Designing a minibinder against a DUF3006 domain-containing protein

The starting design is a helical minibinder of 93 residues that lies across a helix of its target, a DUF3006 domain-containing protein from Bacillales, and reaches the neighbouring strands and loops.

Target sequence: MSKKYTLDRIEEGKYVFLEYPEEENQLLIQVDQVDEIFHEGDIVSISSEEQQYRIELLIDETHITREKVNNLLEKLKNKK

Starting design: SSEFDRYQRRLARLDERVARVLEELRGKLPPLQAKQVAQIAVVAFENGYSAEELMLELVEFAEQNVPPRKLVKALASGLGYSYEELLEKVRAR

Computed backbone of the complex, before any changes:
Amino acid sequence: MSKKYTLDRIEEGKYVFLEYPEEENQLLIQVDQVDEIFHEGDIVSISSEEQQYRIELLIDETHITREKVNNLLEKLKNKK
Amino acid sequence: SSEFDRYQRRLARLDERVARVLEELRGKLPPLQAKQVAQIAVVAFENGYSAEELMLELVEFAEQNVPPRKLVKALASGLGYSYEELLEKVRAR
Repeated sequence: MSKKYTLDRIEEGKYVFLEYPEEENQLLIQVDQVDEIFHEGDIVSISSEEQQYRIELLIDETHITREKVNNLLEKLKNKK
Repeated sequence: SSEFDRYQRRLARLDERVARVLEELRGKLPPLQAKQVAQIAVVAFENGYSAEELMLELVEFAEQNVPPRKLVKALASGLGYSYEELLEKVRAR
């Protein structure tokens, strides 16, 4: 079973993932327990089995979210 | 983070009350979203938005599930706005 998360930060050798979109539940995963490299703001799907996580970058959702932020910033810069 | 601190210093010169409320919230809410809201606020005020106009934009943005509504609701409350009233204004636009 998988759930969607946002990578909030990397702290003390751990990824701090927050459950998307309300960010009320967190999941801490040691950086050295995964081969992939993730960055702040990545939206990921995480499935778990005992002591093992599979993390998939949701590329399209990550790009859409970044585009929404950029579009807002551009709107603000162009106030009439 | 140092990025938040840079935005926060600029924000304090642009609107002291918004800066104060956001600083009070930074330790209680997700750092990524706090940084993002600080950036949005700086850009808005540099471009002539009022605090109410900023809040309308943030409420509309939060309803698209980009920043958590939790942060935007807390900021609205700290500034003396009703989130529900702001949302009604957004929907009427």

The binder's third and fourth helices cover target V69, L72, L73 and L76, while binder E53, E57 and E60 pair with target K75 and K79. Binder P30, P31 and L32 meet the target's strands, and the fifth helix approaches the target loop from Y20 to E24. All structures and outcomes here are computed predictions, plausible but unverified by measurement.

Problem: Binder L32, early in the third helix, rests against target D8 and hydrogen-bonds to it through the backbone. Does L32->S undermine what the starting design does well?

Solution: Yes, binding is predicted to weaken. Serine keeps the backbone bond, adds another hydrogen bond to D8 and touches target E40, while binder N65 loses target P21. The added bond probably cannot repay the loss of leucine's nonpolar surface.

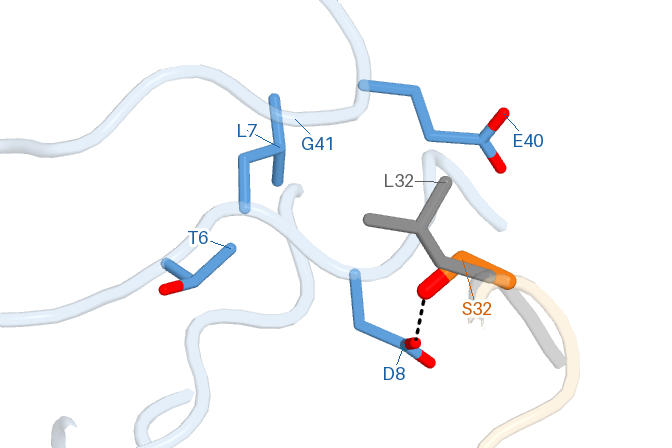
L32->S beside target D8 and E40, with the old side chain gray, the new one orange and target residues blue. The close-ups each come from a single predicted structure, whose polar contacts are dashed; the discussion ignores those that don't recur across predictions.

Problem: Binder P68, in the fifth helix, touches target E23. Is P68->H favourable or unfavourable for binding?

Solution: Favourable in the model, and H68 is carried forward. Histidine makes no lasting target contact. Elsewhere, binder I40 gains target L73, Q64 bonds to target K68 through the backbone, and V66 replaces N65 against target P21. The benefit may come from this resettling.

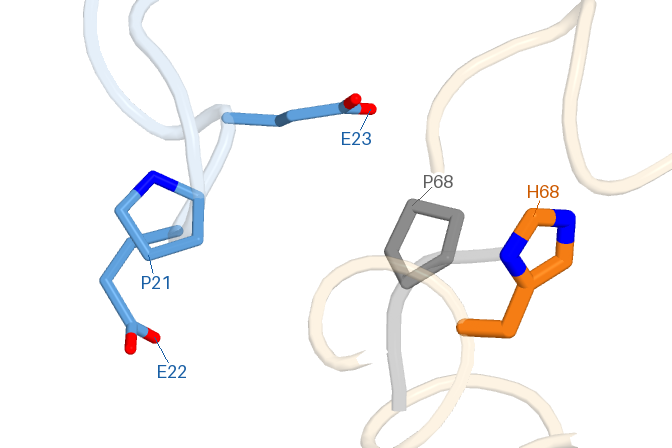
P68->H with target P21, E22 and E23.

Problem: Binder Y81 lies in a loop, out of regular contact with the target. Compared with the best design so far, does Y81->F improve binding?

Solution: No, predicted binding is on a par, so Y81 stays. Phenylalanine also stays clear of the target, and the missing hydroxyl seems not to matter.

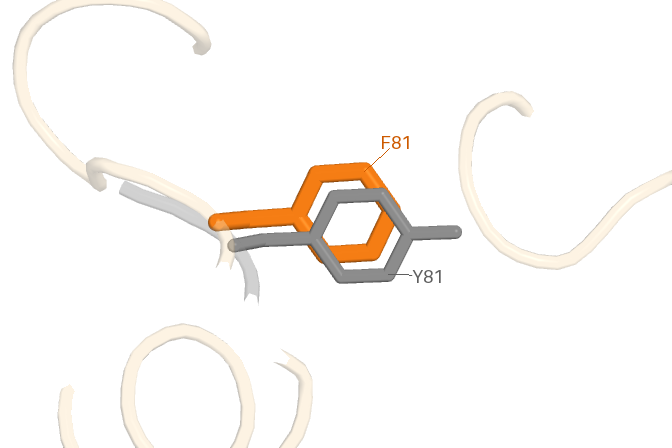
Y81->F, with no target residue near enough to draw.

Problem: Binder V66, in the fifth helix, leans on target P21. Would V66->E count as an affinity-maturing change?

Solution: No, computed affinity stays flat, and V66 remains. Glutamate still touches P21 but brings negative charge near target E22, apparently at little net cost.

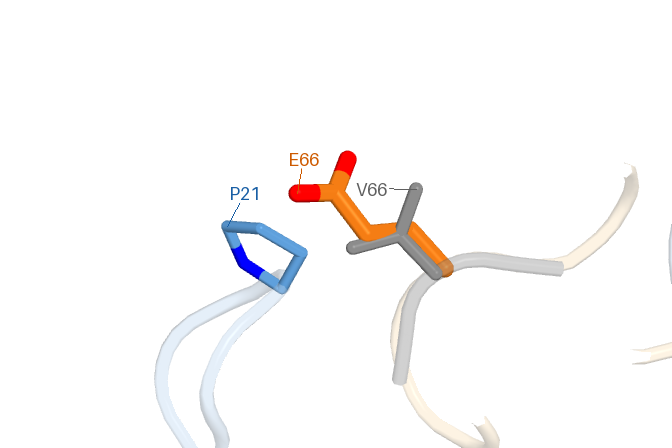
V66->E beside target P21.

Problem: Binder L32 now touches target E40 as well as D8. Gain, loss or no change from L32->F?

Solution: A predicted loss. Phenylalanine keeps the backbone bond to D8 and extends to target G41, but binder P31 loses target R9 and I40 loses target L73. The bulky ring may nudge the third helix out of place.

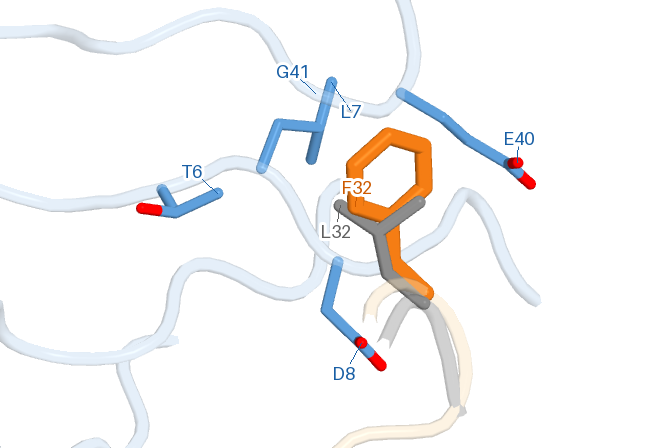
L32->F among target D8, E40 and G41.

Problem: Binder P67, in the fifth helix, nestles against target Y20, P21 and E23. Does P67->G undermine the best design so far?

Solution: Yes, predicted binding falls sharply. Glycine only grazes P21 and E23, and binder P31 loses target R9. Proline probably supplies both a nonpolar surface for this loop and a rigid backbone, and glycine offers neither.

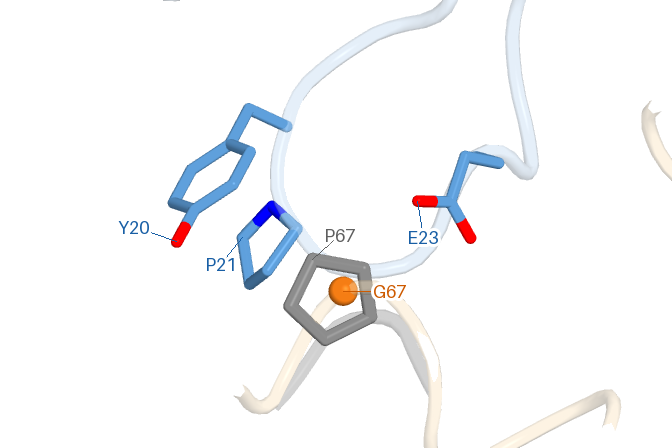
P67->G with target Y20, P21 and E23.

Problem: Binder E3, in the first helix, sits near the like charge of target E40. Is E3->R favourable or unfavourable?

Solution: Neither; it looks neutral in the model, and E3 stays. Arginine removes the like-charge pairing but finds no stable partner, and binder I40 loses target L73. The original repulsion may be too weak to matter.

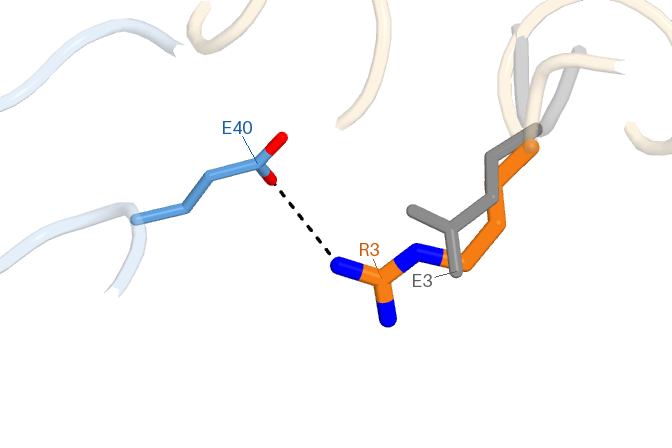
E3->R near target E40.

Problem: Binder E60, in the fourth helix, forms a salt bridge with target K75. Does the E60->Q mutant bind better than the best design so far?

Solution: No, it is expected to bind about as well and is not kept. Glutamine only brushes K75, while binder N65 gains target K68. Binder E57 also pairs with K75, which may make this bridge dispensable.

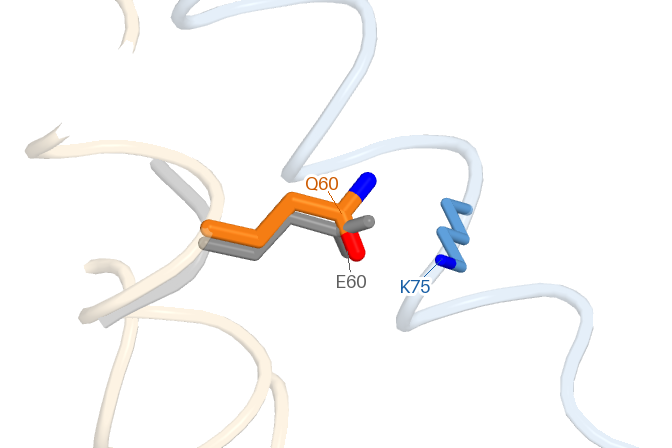
E60->Q beside target K75.

Problem: Binder V66 offers its branched side chain to target P21. Would V66->A mature affinity?

Solution: No, modelled affinity is level, and valine stays. Alanine hardly reaches P21, and binder N65 picks up target K68. As with glutamate, the result suggests that this position depends little on its side chain.

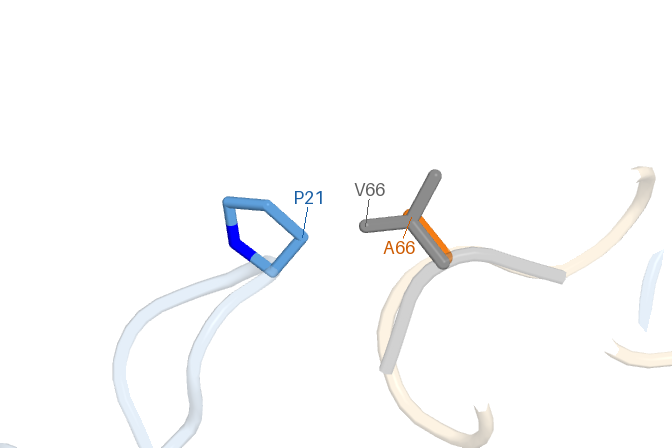
V66->A beside target P21.

Problem: Binder E57, in the fourth helix, lies against target K75 and L76 and forms a salt bridge with K75. Gain, loss or no change from E57->D?

Solution: No predicted change, so E57 remains. The shorter aspartate keeps the bridge but gives up the packing, while binder N65 gains target K68. Side-chain length seems unimportant here, at least with the charge retained.

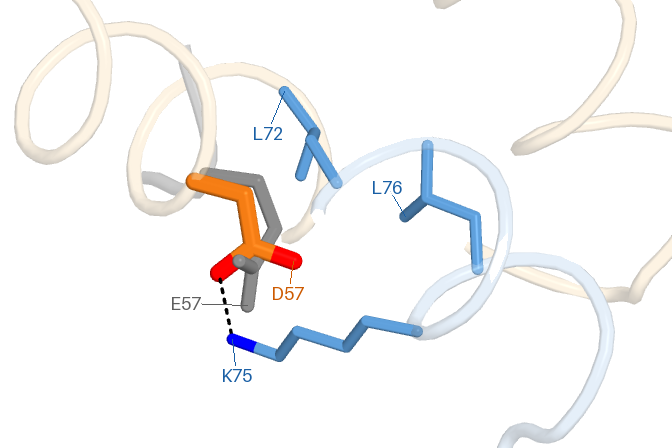
E57->D with target L72, K75 and L76.

Problem: Binder I40, in the third helix, sits against target L72 and L73. Does I40->T undermine the best design so far?

Solution: Yes, severely, according to the prediction. The mutant cannot be placed reliably on the target, so its contacts are unknown. Threonine is smaller and carries a hydroxyl, which probably suits these leucines poorly.

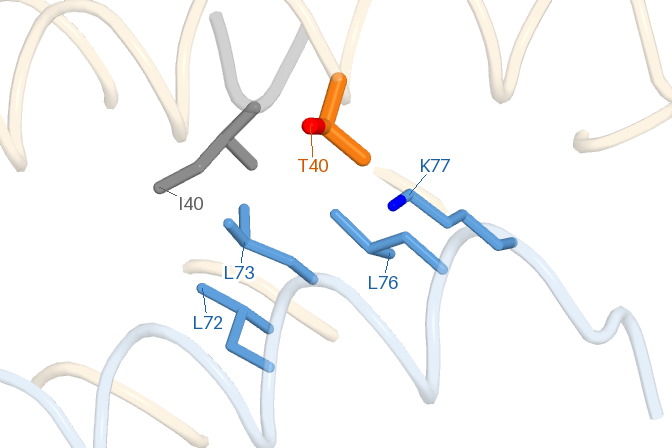
I40->T with target L72, L73, L76 and K77.

Problem: Binder Q64, in the fourth helix, makes a backbone hydrogen bond with target K68. Is Q64->E favourable or unfavourable?

Solution: Neither; the predicted effect is neutral, and Q64 stays. Glutamate keeps that bond without adding a salt bridge, which may explain why the new charge earns nothing.

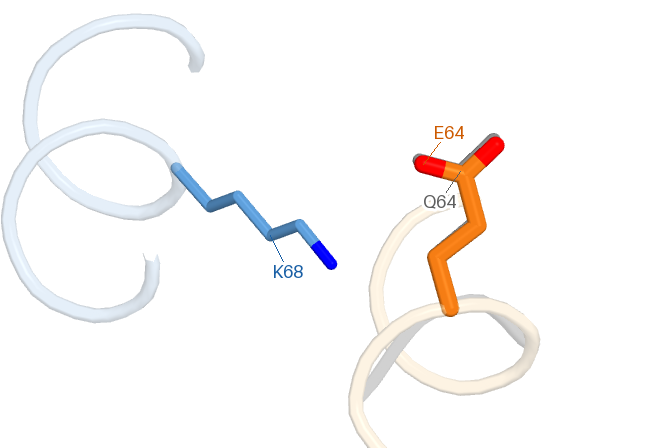
Q64->E beside target K68.

Problem: Binder L32 lies against two acidic residues, target D8 and E40. Does L32->R improve on the best design so far?

Solution: No, predicted binding declines. Arginine keeps the backbone bond and reaches target G41 but forms no salt bridge, and binder P30 loses its contact with target E23. With serine and phenylalanine also worse, this site seems to prefer leucine's moderate size and nonpolar shape.

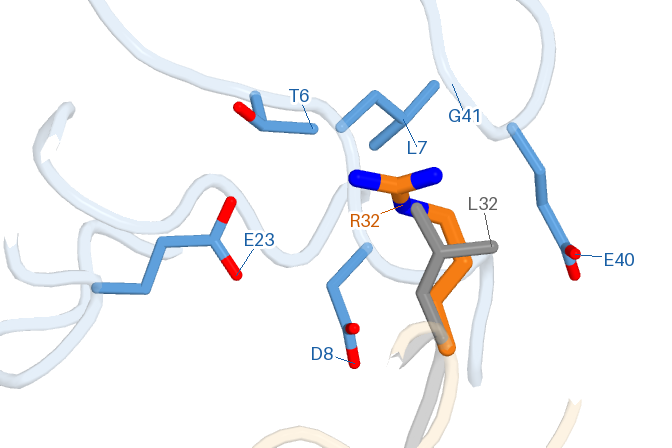
L32->R among target D8, E23, E40 and G41.

Problem: Binder Y49, in the loop between the third and fourth helices, covers target L76 and K79. Would Y49->R be an affinity-maturing change?

Solution: No, it greatly erodes predicted affinity, and no dependable bound arrangement emerges. A plausible cause is the positive charge it brings close to target K75, K79 and K80.

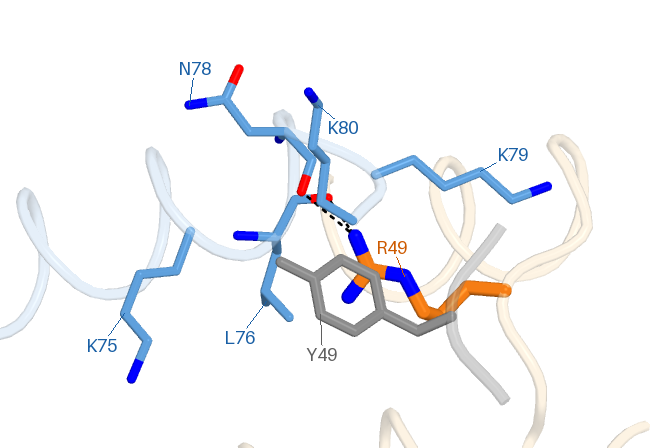
Y49->R with target K75, L76, K79 and K80.

Problem: The same binder tyrosine, lying on target L76 and K79, is exchanged for a small polar residue. Gain, loss or no change from Y49->S?

Solution: No change in the model, and Y49 is retained. Serine merely skims both residues, so the ring appears dispensable. Arginine's penalty therefore more likely reflects its charge or length than the missing tyrosine.

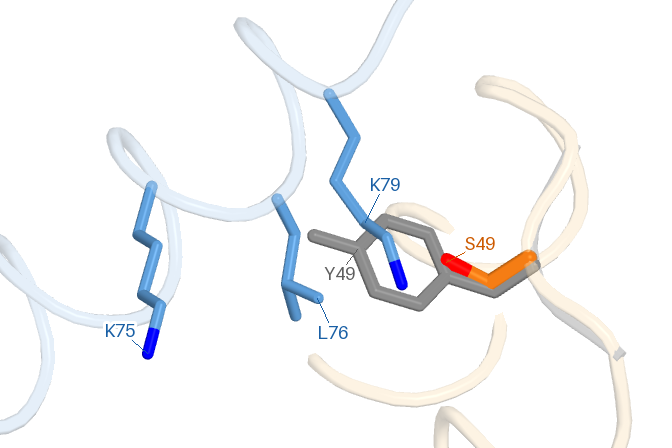
Y49->S with target K75, L76 and K79.

Problem: Binder P31, at the start of the third helix, touches target R9. Does P31->A undermine the best design so far?

Solution: No, it builds on it in the prediction, and A31 joins H68. Alanine gives up R9 but makes a backbone hydrogen bond to target D8. Proline lacks an amide hydrogen, so replacing it probably frees a donor for the aspartate.

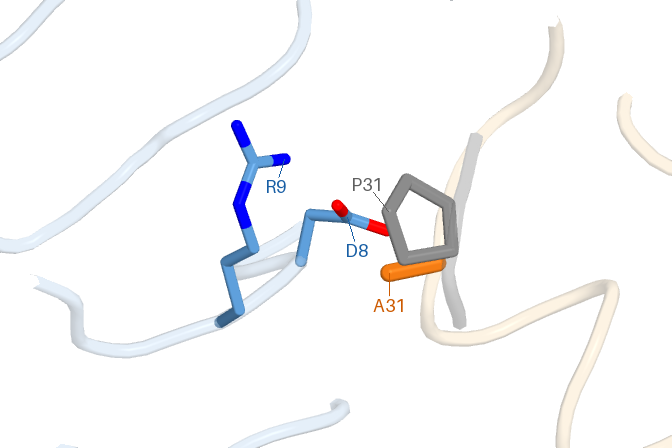
P31->A with target D8 and R9.

Problem: With A31 in place, binder V66 still rests on target P21. Is V66->E favourable or unfavourable in this setting?

Solution: Neither; it again looks neutral in the model and is left out. Glutamate touches P21 and sits near the like charge of target E22, just as before.

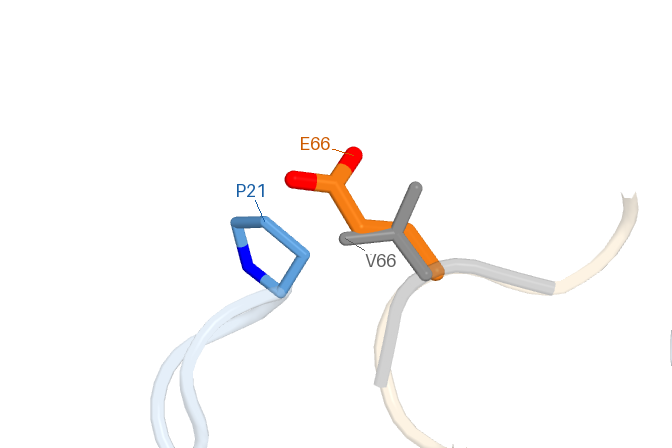
V66->E next to target P21.

Problem: Binder A31 bonds to target D8 through its backbone. Does A31->Y improve binding over the best design so far?

Solution: No, computed binding is comparable, so A31 stays. Tyrosine keeps the bond and adds contact with target R9, while binder E3 comes near the like charge of target E40. That both residues serve suggests the backbone matters more here than the side chain.

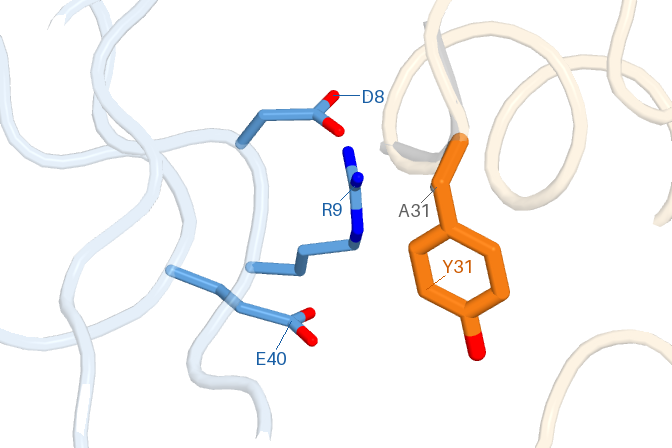
A31->Y with target D8, R9 and E40.

Problem: Binder Q33, in the third helix, hydrogen-bonds to target E23. Would Q33->R count as affinity-maturing?

Solution: Yes, it raises predicted affinity, and R33 is kept. Arginine forms a salt bridge with E23. Binder P30 loses target E23, V43 loses target L76 and Q64 loses its bond to target K68, but the charge pairing apparently outweighs these losses.

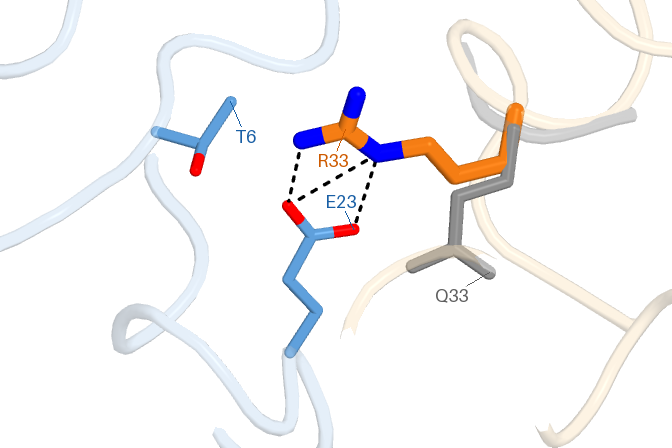
Q33->R with target T6 and E23.

The best design overall combines P31->A, Q33->R and P68->H. It is predicted to bind far better than the starting design, with a confidently modelled interface.

Final design: SSEFDRYQRRLARLDERVARVLEELRGKLPALRAKQVAQIAVVAFENGYSAEELMLELVEFAEQNVPHRKLVKALASGLGYSYEELLEKVRAR

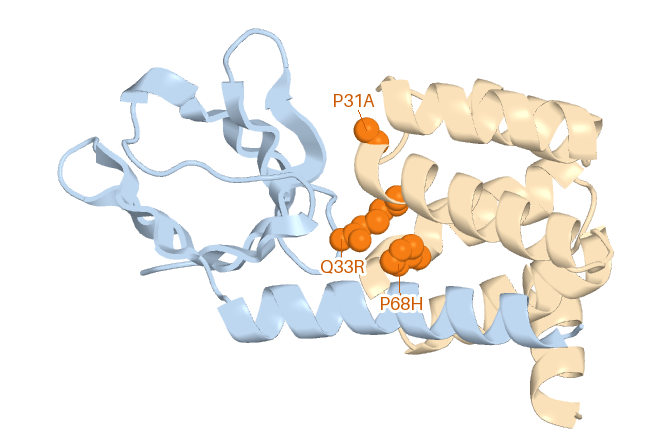
The final complex, with the target pale blue, the binder pale orange and the side chains that differ from the start as orange spheres.

Against the target's helix, the predictions favour a nonpolar surface over V69, L72, L73 and L76. Binder I40 appears central and tolerates threonine poorly; V43, A44 and F61 also contribute contacts but are untested. Acidic binder residues at 53, 57 and 60 complement target K75 and K79, although the charge at 60 can be spared. Binder position 49 accepts tyrosine or serine, but arginine is best avoided there.

At target D8, the predictions favour a free backbone amide at binder position 31 and leucine at 32, over serine, phenylalanine or arginine. Along the target loop, they favour proline over glycine at binder position 67, histidine over proline at 68, and arginine at 33 to pair with target E23. The substitutions tried at binder positions 3, 64, 66 and 81 make little predicted difference.